# Lecture Notes: Reading an Antibody Interface One Edit at a Time

## The target and its site

The target was a DUF5659 domain-containing protein from Bacteria candidate phyla; DUF marks a domain of unknown function. The binder was an antibody Fv, a heavy-chain and a light-chain variable domain. Structures and binding changes alike were computed, and no experiment has confirmed them.

Target sequence: MQAENSDYDNGYFTSSELSLCAALITLGFPLYSLDKTNPQKAVFVFKYTPDLDKTIEEFWSKQLRIEPISFFEAQRFVKSRIYGG

Starting design: VH: EVQLQESGPSLVKPSQTLSLTCSVTGDSNTYSQSSWIRKFPGNKLEYMGYITYSGSTYYHPSLKSRISITRDTSKNQYYLQLNSVTTEDTATYYCARGYGQYWGQGTSVTVSS VL: DIVLTQSPATLSVTPGDSVSLSCRASQSVDLNLHWYQQKSHESPRLLIKYAMLRQSGIPSRFSGSGSGTDFTLSINSVETEDFGMYFCQQNFLDPVTFGGGTKLEIK

Predicted structure:
């Protein structure tokens, strides 16, 4: 499942998993681009760092702590970038 | 909740090494870079560099020959060393984490003979 | 290096006015443009990240817009606590850089 929606590629981490992308954005990880080449599956491209790896591990193990209103606003931001325009 | 505090000398002589400590307290399970930023007289900000959770570093190219950022995770502390300082290094120095979410109070450093 | 040019350098307003601060990048930074406020004797405070996403705890009178090279921070109905310096910052490419700042001051 994680491999289908997420990948590591030469200094970048890519993901179409909206909740994970929103968590990374809430925490301020640099967003390199949004790839909409496939109109049915937008892909967020993050700059890779070792800190990103640890955060992703915590997200999936349900150990990540983030402020809930910020997370909801990040989810709205993510959806607006996907479906806008 | 997360708090950062810079400490170190307020006065350093030219050609000496500036050494600063950033102490981190408070609850955080967020992994992010620990960075140093300085503000010159005249309100200009310079991002000096960072150290990651894994210990990898990045330094601004103009500082690369004289800067070192290190850490001691057991003390929850991060360090800045800037060698061979000149009066142009007079600034307020900040440590920061969380991609700009958390900043220390800043420490004023004057380089003067 | 990516140069961020902020204008105006100084903006004098009366509380209650609405204002816009500009940041122009020398090349595209996509959405990786962030806004900070710094009041006298305080540390910088993150206001807006990714051009438009308000940071937790920031009043709704602050908003951001733009992408690519042209970015705007808007403050609707300026309050007395809003006076101070405003900086934009990009982290799209290393080195991370800041704009020269806009001073928001009381008229």
């Amino acid at each position: 499942m994680q491999a289908e929606n997420s990948d590591y590629d030469n200094g970048y981490f890519t993901s179409s998993e909206l909740s994970l992308c929103a968590a990374l954005i809430t925490l301020g990880f640099p967003l390199y681009s949004l790839d909409k080449t496939n109109p049915q599956k937008a892909v967020f491209v993050f700059k890779y760092t070792p800190d990103l790896d640890k955060t992703i591990e915590e997200f999936w193990s349900k150990q990540l702590r983030i402020e809930p209103i910020s997370f909801f606003e990040a989810q709205r931001f993510v959806k607006s970038r996907i479906y806008g325009g | 909740e997360v708090q950062l505090q810079e400490s170190g000398p307020s006065l350093v002589k030219p050609s000496q090494t500036l050494s600063l400590t950033c102490s981190v307290t408070g609850d955080s399970n967020t992994y992010s870079q620990s960075s140093w930023i300085r503000k010159f007289p005249g309100n200009k900000l310079e991002y000096m560099g960072y150290i990651t959770y894994s210990g990898s570093t990045y330094y601004h190219p103009s500082l690369k020959s004289r800067i070192s950022i290190t850490r001691d995770t057991s003390k929850n502390q991060y360090y800045l060393q800037l060698n061979s300082v000149t009066t142009e290094d007079t600034a307020t120095y900040y440590c920061a984490r969380g991609y700009g979410q958390y900043w220390g109070q800043g420490t004023s450093v004057t380089v003067s003979s | 290096d990516i140069v961020l040019t902020q204008s105006p350098a100084t903006l004098s307003v009366t509380p209650g006015d609405s204002v816009s601060l500009s940041c122009r990048a020398s090349q595209s930074v996509d959405l990786n443009l962030h806004w900070y406020q710094q009041k006298s004797h305080e540390s910088p405070r993150l206001l807006i990240k990714y051009a438009m996403l308000r940071q937790s705890g920031i009043p709704s009178r602050f908003s951001g817009s733009g992408s690519g090279t042209d970015f705007t921070l808007s403050i609707n109905s300026v309050e007395t606590e809003d006076f101070g310096m405003y900086f934009c910052q990009q982290n799209f490419l290393d080195p991370v850089t800041f704009g020269g700042g806009t001073k928001l001051e009381i008229k």

Residues are numbered sequentially along each chain, not by an antibody scheme.

The site had three parts. One was a run from I25 to L34, where the end of a helix passed through a loop (G28, F29, P30, L31) into a strand. The second was the stretch from K47 to E58, which carried charged residues such as K47, D51, K54 and E58. The third was a helix presenting E73, A74, F77 and R81.

In the starting design, the heavy chain's first two CDR loops covered the D51 to E58 stretch, and its third reached L27 to P30. The light chain covered I25 to Y32 and the F77 helix, while its D94 formed a salt bridge with target K47. Each edit below was made on the working design, meaning the best one so far.

## Heavy-chain S32M

Swapped into the working design, the heavy-chain S32M change was predicted to leave binding about the same, so it was not carried forward. S32 sits in CDR-H1 and only grazed target D51. The longer, greasier M32 did no more. Next to an acidic residue, a nonpolar side chain probably had little to gain.

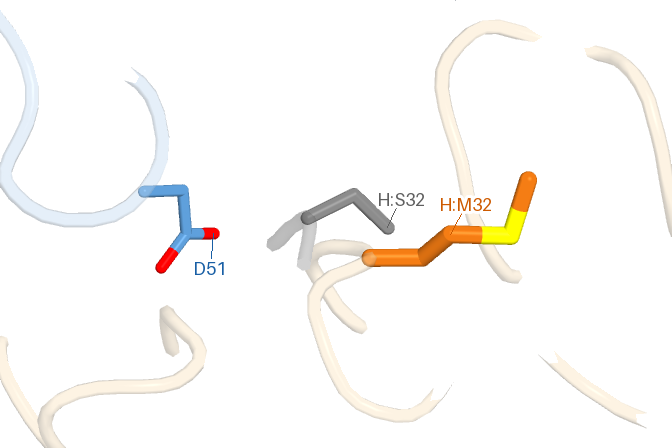
Close-up of heavy-chain S32M near target D51, with the old side chain in gray, the new one in orange and the target's residue in blue. Each close-up shows one of several predicted models, with close polar atoms joined by dashes; the text follows the consensus of the predictions, so the two can differ.

## Heavy-chain T30I / light-chain N32I

Under heavy-chain T30I with light-chain N32I, predicted binding was far worse, and the working design stayed as it was. T30, in CDR-H1, had no steady contact with the target. N32, in CDR-L1, packed against target L31 and hydrogen-bonded to its backbone. Isoleucine cannot make that side-chain bond, which may have contributed. The model gave no reliable placement for the pair, however, so the blame cannot be divided.

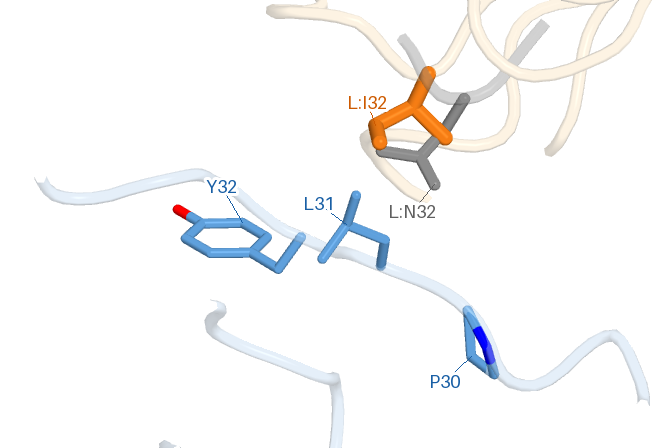
Close-up of light-chain N32I, with target residues P30, L31 and Y32.

## Heavy-chain Y31W / light-chain Y50N

With heavy-chain Y31W and light-chain Y50N together, engagement with the target was predicted to be severely impaired; neither was kept. Y31, in CDR-H1, packed on K54 and E58 and hydrogen-bonded to E58. Y50, in CDR-L2, packed on I25, G28, L31 and F77 and bonded to the backbone of F29. The small, polar N50 probably suited that largely nonpolar pocket poorly. No dependable pose came out, and the share due to W31 is unknown.

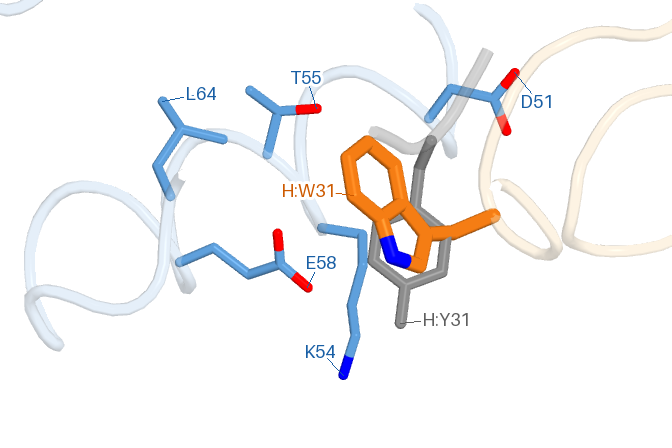
Close-up of heavy-chain Y31W, laid onto the earlier design's pose, with target residues D51, K54, T55, E58 and L64.

## Heavy-chain G98A

Heavy-chain G98A was predicted to make no real difference to binding, and the working design was unchanged. G98, in CDR-H3, just touched target L27, and so did A98; a single methyl group likely added too little to matter. Elsewhere in the model, light-chain D94 lost its salt bridge with K47 and heavy-chain S54 lost its packing on P50, while light-chain F92 gained a backbone hydrogen bond to K47.

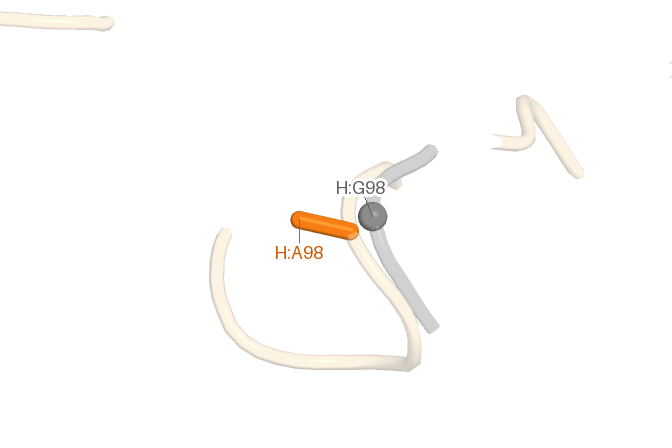
Close-up of heavy-chain G98A, where no target residue is close enough to be drawn.

## Light-chain F92V

Swapped into the working design, the light-chain F92V change was predicted to improve binding, and it was carried forward. Position 92 is in CDR-L3, facing target Y32. F92 packed on that tyrosine, and the much smaller V92 still did. The contact list therefore does not show where the gain came from; a less bulky side chain may simply have fitted better beside Y32.

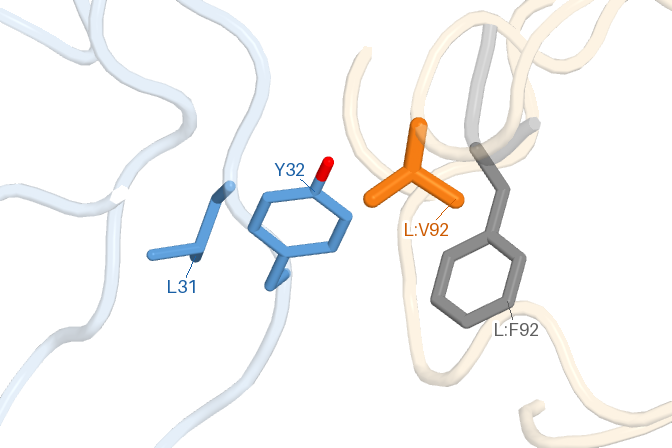
Close-up of light-chain F92V, with target residues L31 and Y32.

## Heavy-chain Y50I

Under heavy-chain Y50I, predicted binding was far worse, so V92 remained the only change in the working design. Y50 lies in CDR-H2 and had no steady contact with the target, so no lost contact accounts for the result. It may have supported neighbouring binder residues, a role that isoleucine, with neither ring nor hydroxyl, could fill poorly. With I50 the model found no convincing pose.

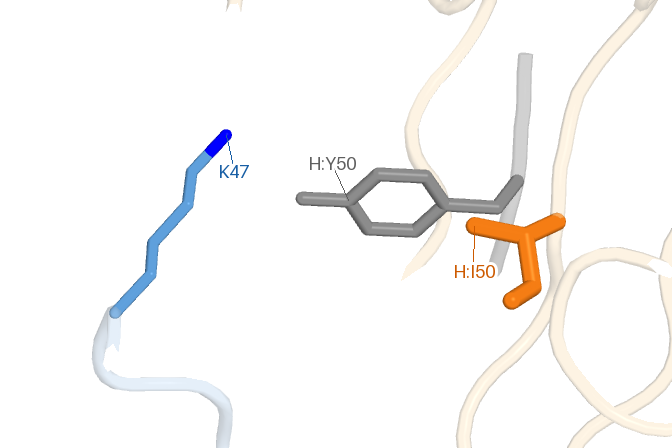
Close-up of heavy-chain Y50I, with target residue K47.

## Heavy-chain Y99E

If the binder took on heavy-chain Y99E, its engagement with the target was expected to be badly impaired; the edit was dropped. Y99, in CDR-H3, packed on G28, F29 and P30. E99 kept only G28, and the whole pose shifted. Heavy-chain Y31 moved to L27 and L64, heavy-chain Y53 lost its backbone hydrogen bond to D51, and light-chain N32 no longer packed on L31. A charged side chain was probably a poor partner for F29 and P30.

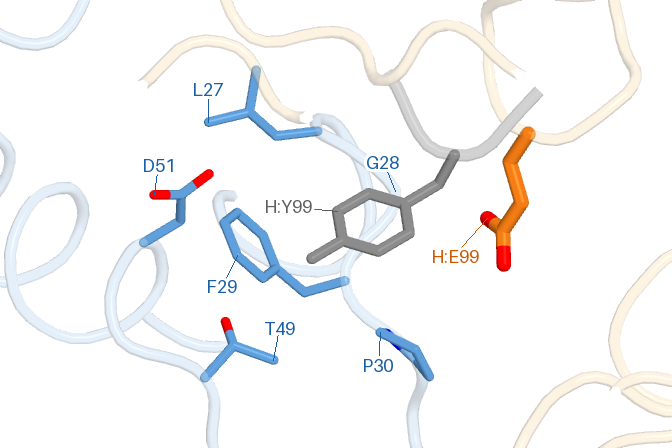
Close-up of heavy-chain Y99E, with target residues L27, G28, F29, P30, T49 and D51.

## Heavy-chain Y99L / light-chain L31F

Heavy-chain Y99L with light-chain L31F was predicted to impair binding, and by a large margin, so Y99 and L31 stayed. L99 is nonpolar but lacks the aromatic ring that Y99 laid against G28, F29 and P30, which may have mattered. L31, in CDR-L1, packed on target F77 and R81. Neither replacement was placed with any confidence, and the two effects cannot be separated.

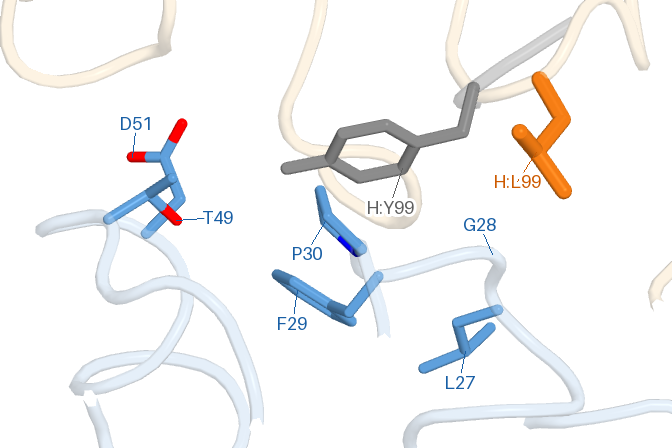
Close-up of heavy-chain Y99L, with target residues L27, G28, F29, P30, T49 and D51.

## Light-chain K49Q / light-chain Y50L

Swapped into the working design, the light-chain K49Q and Y50L changes were together predicted to improve binding, and both were carried forward. K49, a framework residue beside CDR-L2, had hydrogen-bonded to the backbone of I25 and T26. Q49 kept the I25 bond and also packed on I25. L50 held its packing on I25, L31 and F77 but gave up G28 and the bond to F29. Light-chain V92 added packing on P30, while light-chain N32 lost its contacts with L31. An uncharged residue and a nonpolar one probably suited this greasy patch, though the pair leaves their shares unresolved.

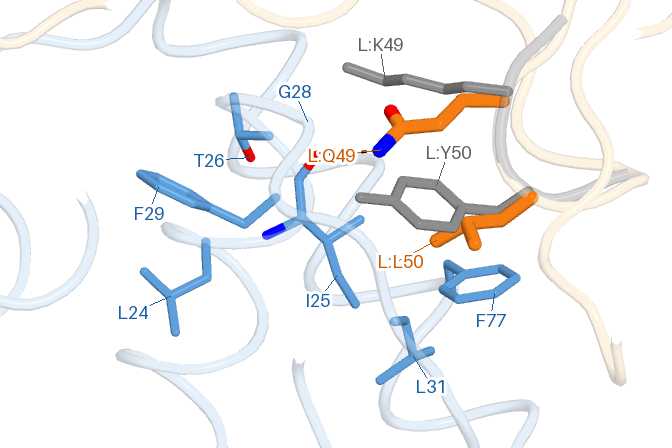
Close-up of light-chain K49Q and Y50L, with target residues L24, I25, T26, G28, F29, L31 and F77.

## Heavy-chain Y99K / light-chain V92Y

Under heavy-chain Y99K with light-chain V92Y, predicted binding was far worse, and the working design held. Until then Y99 had covered G28, F29 and P30, and V92 had packed on P30 and Y32 with a backbone hydrogen bond to Y32. Lysine's charge was probably unwelcome against F29 and P30. What Y92 contributed is unclear, since neither new side chain could be placed reliably.

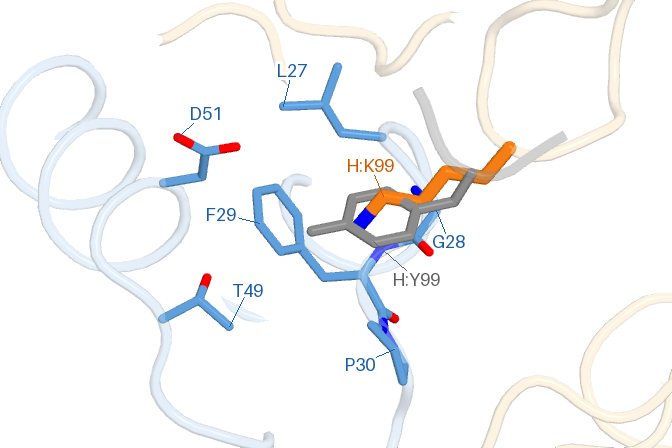
Close-up of heavy-chain Y99K, with target residues L27, G28, F29, P30, T49 and D51.

## Light-chain Q49K

If the binder took on light-chain Q49K, its engagement with the target was expected to be strongly impaired; Q49 was retained. This edit restored the original lysine while leaving L50 in place, so it isolates position 49 in that setting. K49 kept the bond to the I25 backbone and the packing on I25, and even regained a bond to the T26 backbone. The contacts do not explain the drop. The cost of placing a charge beside nonpolar residues is one possibility.

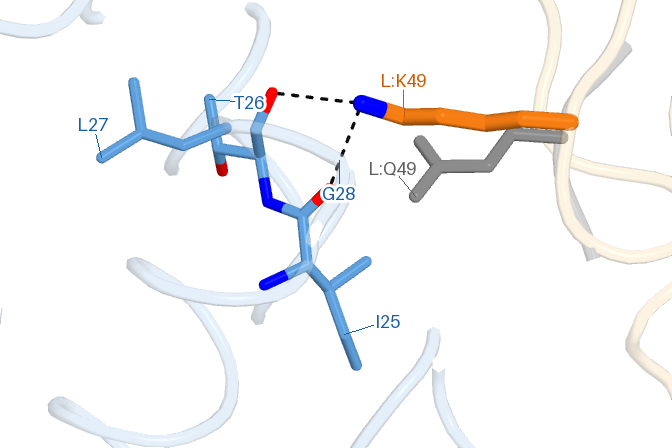
Close-up of light-chain Q49K, with target residues I25, T26, L27 and G28.

## Heavy-chain G98Q

Heavy-chain G98Q was predicted to strengthen binding, and it joined the working design. G98 had no steady contact with the target at this stage, whereas Q98 packed on L27. Heavy-chain Q101 also switched its hydrogen bond from the backbone of L27 to that of T26. The likely reason is reach: glutamine is long enough to pack on L27, which neither glycine nor the earlier alanine did.

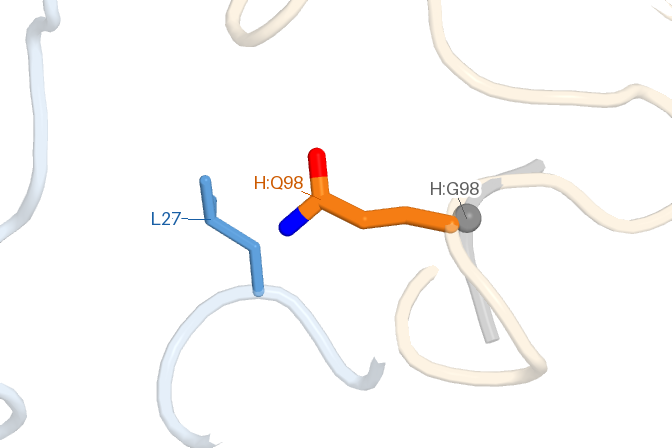
Close-up of heavy-chain G98Q, with target residue L27.

## Heavy-chain Y99W / light-chain N91D

Swapped into the working design, the heavy-chain Y99W and light-chain N91D changes were together predicted to impair binding greatly, and both were discarded. Y99 now hydrogen-bonded to T49 as well as packing on G28, F29 and P30. N91, in CDR-L3, packed on P30. Tryptophan is aromatic too, but larger, and may not have fitted; the added charge of D91 may have hurt as well. Without a trustworthy pose, the two cannot be told apart.

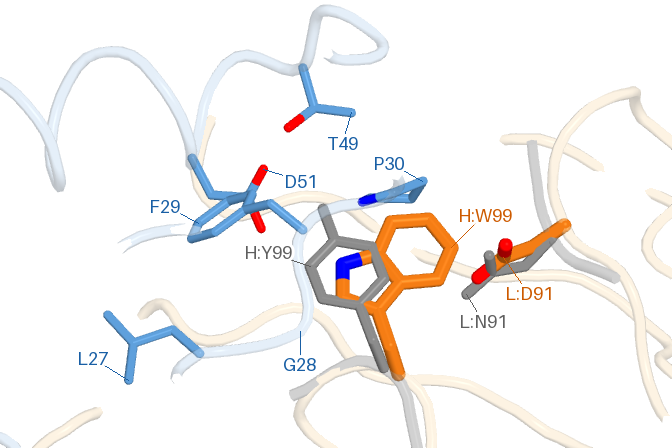
Close-up of heavy-chain Y99W and light-chain N91D, laid onto the earlier design's pose, with target residues L27, G28, F29, P30, T49 and D51.

## Heavy-chain S54D / light-chain D94F

Under heavy-chain S54D with light-chain D94F, predicted binding was about the same, and the working design did not change. In CDR-H2, D54 packed on P50, which S54 had only brushed. In CDR-L3, F94 gave up the salt bridge with K47 and packed on Y8 instead. Light-chain V92 gained packing on K47, while heavy-chain Y99 lost its bond to T49. Gains and losses may have roughly cancelled.

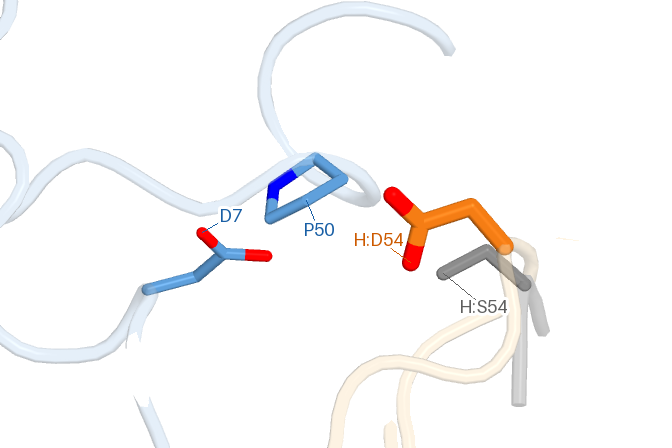
Close-up of heavy-chain S54D, with target residues D7 and P50.

## Light-chain N32Y / light-chain V92I

If the binder took on light-chain N32Y and V92I, its engagement with the target was expected to be far poorer, so neither was adopted. N32 now only skimmed P30 and L31, while V92 packed on P30 and Y32. Both replacements were larger, and crowding is a plausible cause, but the model settled on no clear pose and the pair hides which edit did the damage.

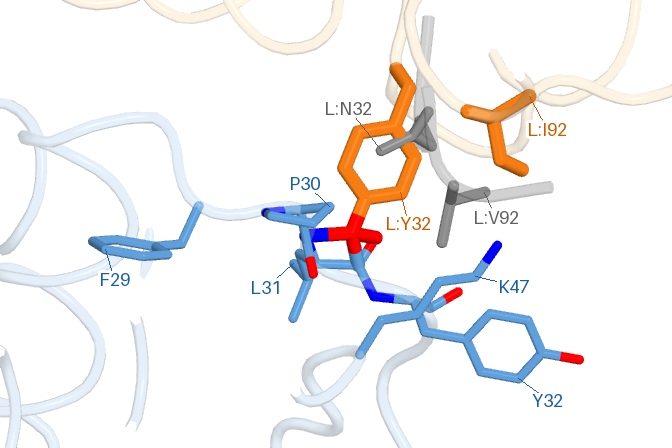
Close-up of light-chain N32Y and V92I, with target residues F29, P30, L31, Y32 and K47.

## Light-chain L50Y / light-chain V92Y

Light-chain L50Y with V92Y was predicted to impair binding, again severely, and the working design was kept. Y50 held I25, L31 and F77 and added G28, plus hydrogen bonds to the backbone of G28 and F29. Y92 bonded to Y32 and K47. Yet Q49 lost both its bond to I25 and its packing there. On contacts alone the size of the drop is not explained, and the effects of the two tyrosines cannot be separated.

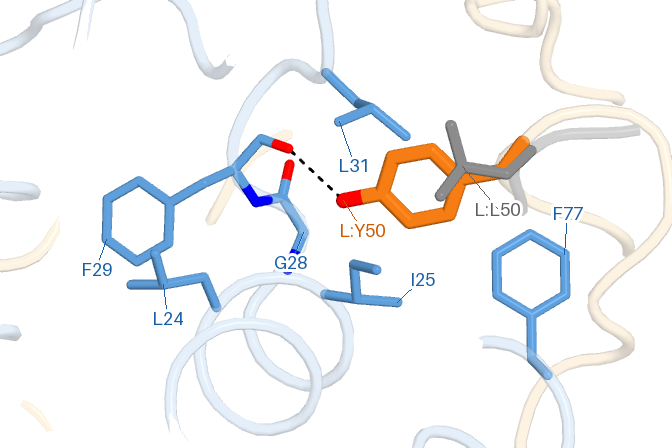
Close-up of light-chain L50Y, with target residues L24, I25, G28, F29, L31 and F77.

## Heavy-chain Y53W / light-chain V29M

Swapped into the working design, the heavy-chain Y53W and light-chain V29M changes were together predicted to leave binding about the same, so neither was carried forward. Y53, in CDR-H2, packed on P50, D51 and K54; W53 kept K54 and made a backbone hydrogen bond to D51. In CDR-L1, M29 brushed Y32 just as V29 had. One large aromatic replaced another, which may be why little changed.

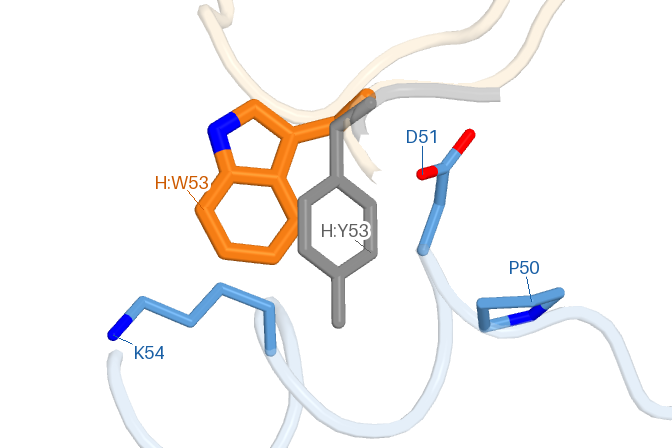
Close-up of heavy-chain Y53W, with target residues P50, D51 and K54.

## The final design

The overall best was the working design carrying light-chain F92V, K49Q and Y50L and heavy-chain G98Q. It was predicted to bind far better than the starting design, with a confidently modelled interface.

Final design: VH: EVQLQESGPSLVKPSQTLSLTCSVTGDSNTYSQSSWIRKFPGNKLEYMGYITYSGSTYYHPSLKSRISITRDTSKNQYYLQLNSVTTEDTATYYCARQYGQYWGQGTSVTVSS VL: DIVLTQSPATLSVTPGDSVSLSCRASQSVDLNLHWYQQKSHESPRLLIQLAMLRQSGIPSRFSGSGSGTDFTLSINSVETEDFGMYFCQQNVLDPVTFGGGTKLEIK

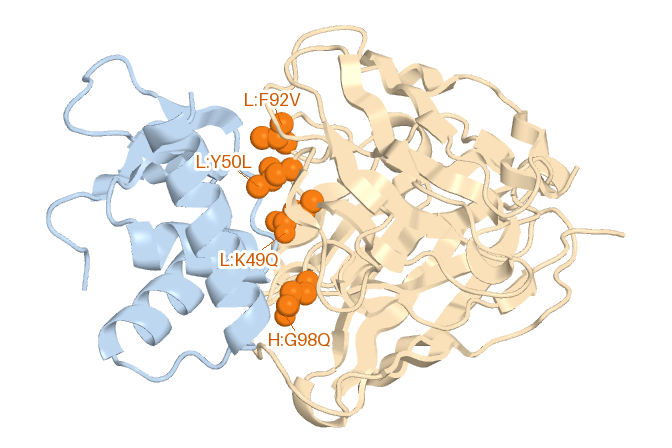
The whole final complex, with the target in pale blue, the binder in pale orange and the side chains that differ from the start as orange spheres.

## What this target wants from a binder

The predictions favor a tyrosine at heavy-chain 99, against G28, F29 and P30. Glutamate alone was predicted to be far worse there; leucine, lysine and tryptophan also fared badly, though each came with a second edit. Beside it, heavy-chain 98 favored a side chain long enough to reach L27: glutamine was predicted to help, while alanine was not.

On the light chain, position 92 favored compact valine near P30 and Y32. Tyrosine and isoleucine appeared there only in pairs that fared badly, so the case against them is suggestive. Next to I25, uncharged glutamine at 49 was clearly favored over lysine once leucine sat at 50. Leucine at 50 suits the nonpolar surface of I25, L31 and F77, but its own share of the predicted gain was never isolated.

Heavy-chain Y50 is best left alone, even though it does not steadily touch the target. Heavy-chain Y31 and light-chain L31, N32 and N91 deserve caution, since changes there were tried only in pairs predicted to do badly. Heavy-chain 32 looked tolerant, as did 53 and 54 with their light-chain partners 29 and 94, although paired edits can mask opposing effects. Above all, the predictions advise against placing charge on the nonpolar I25 to P30 surface.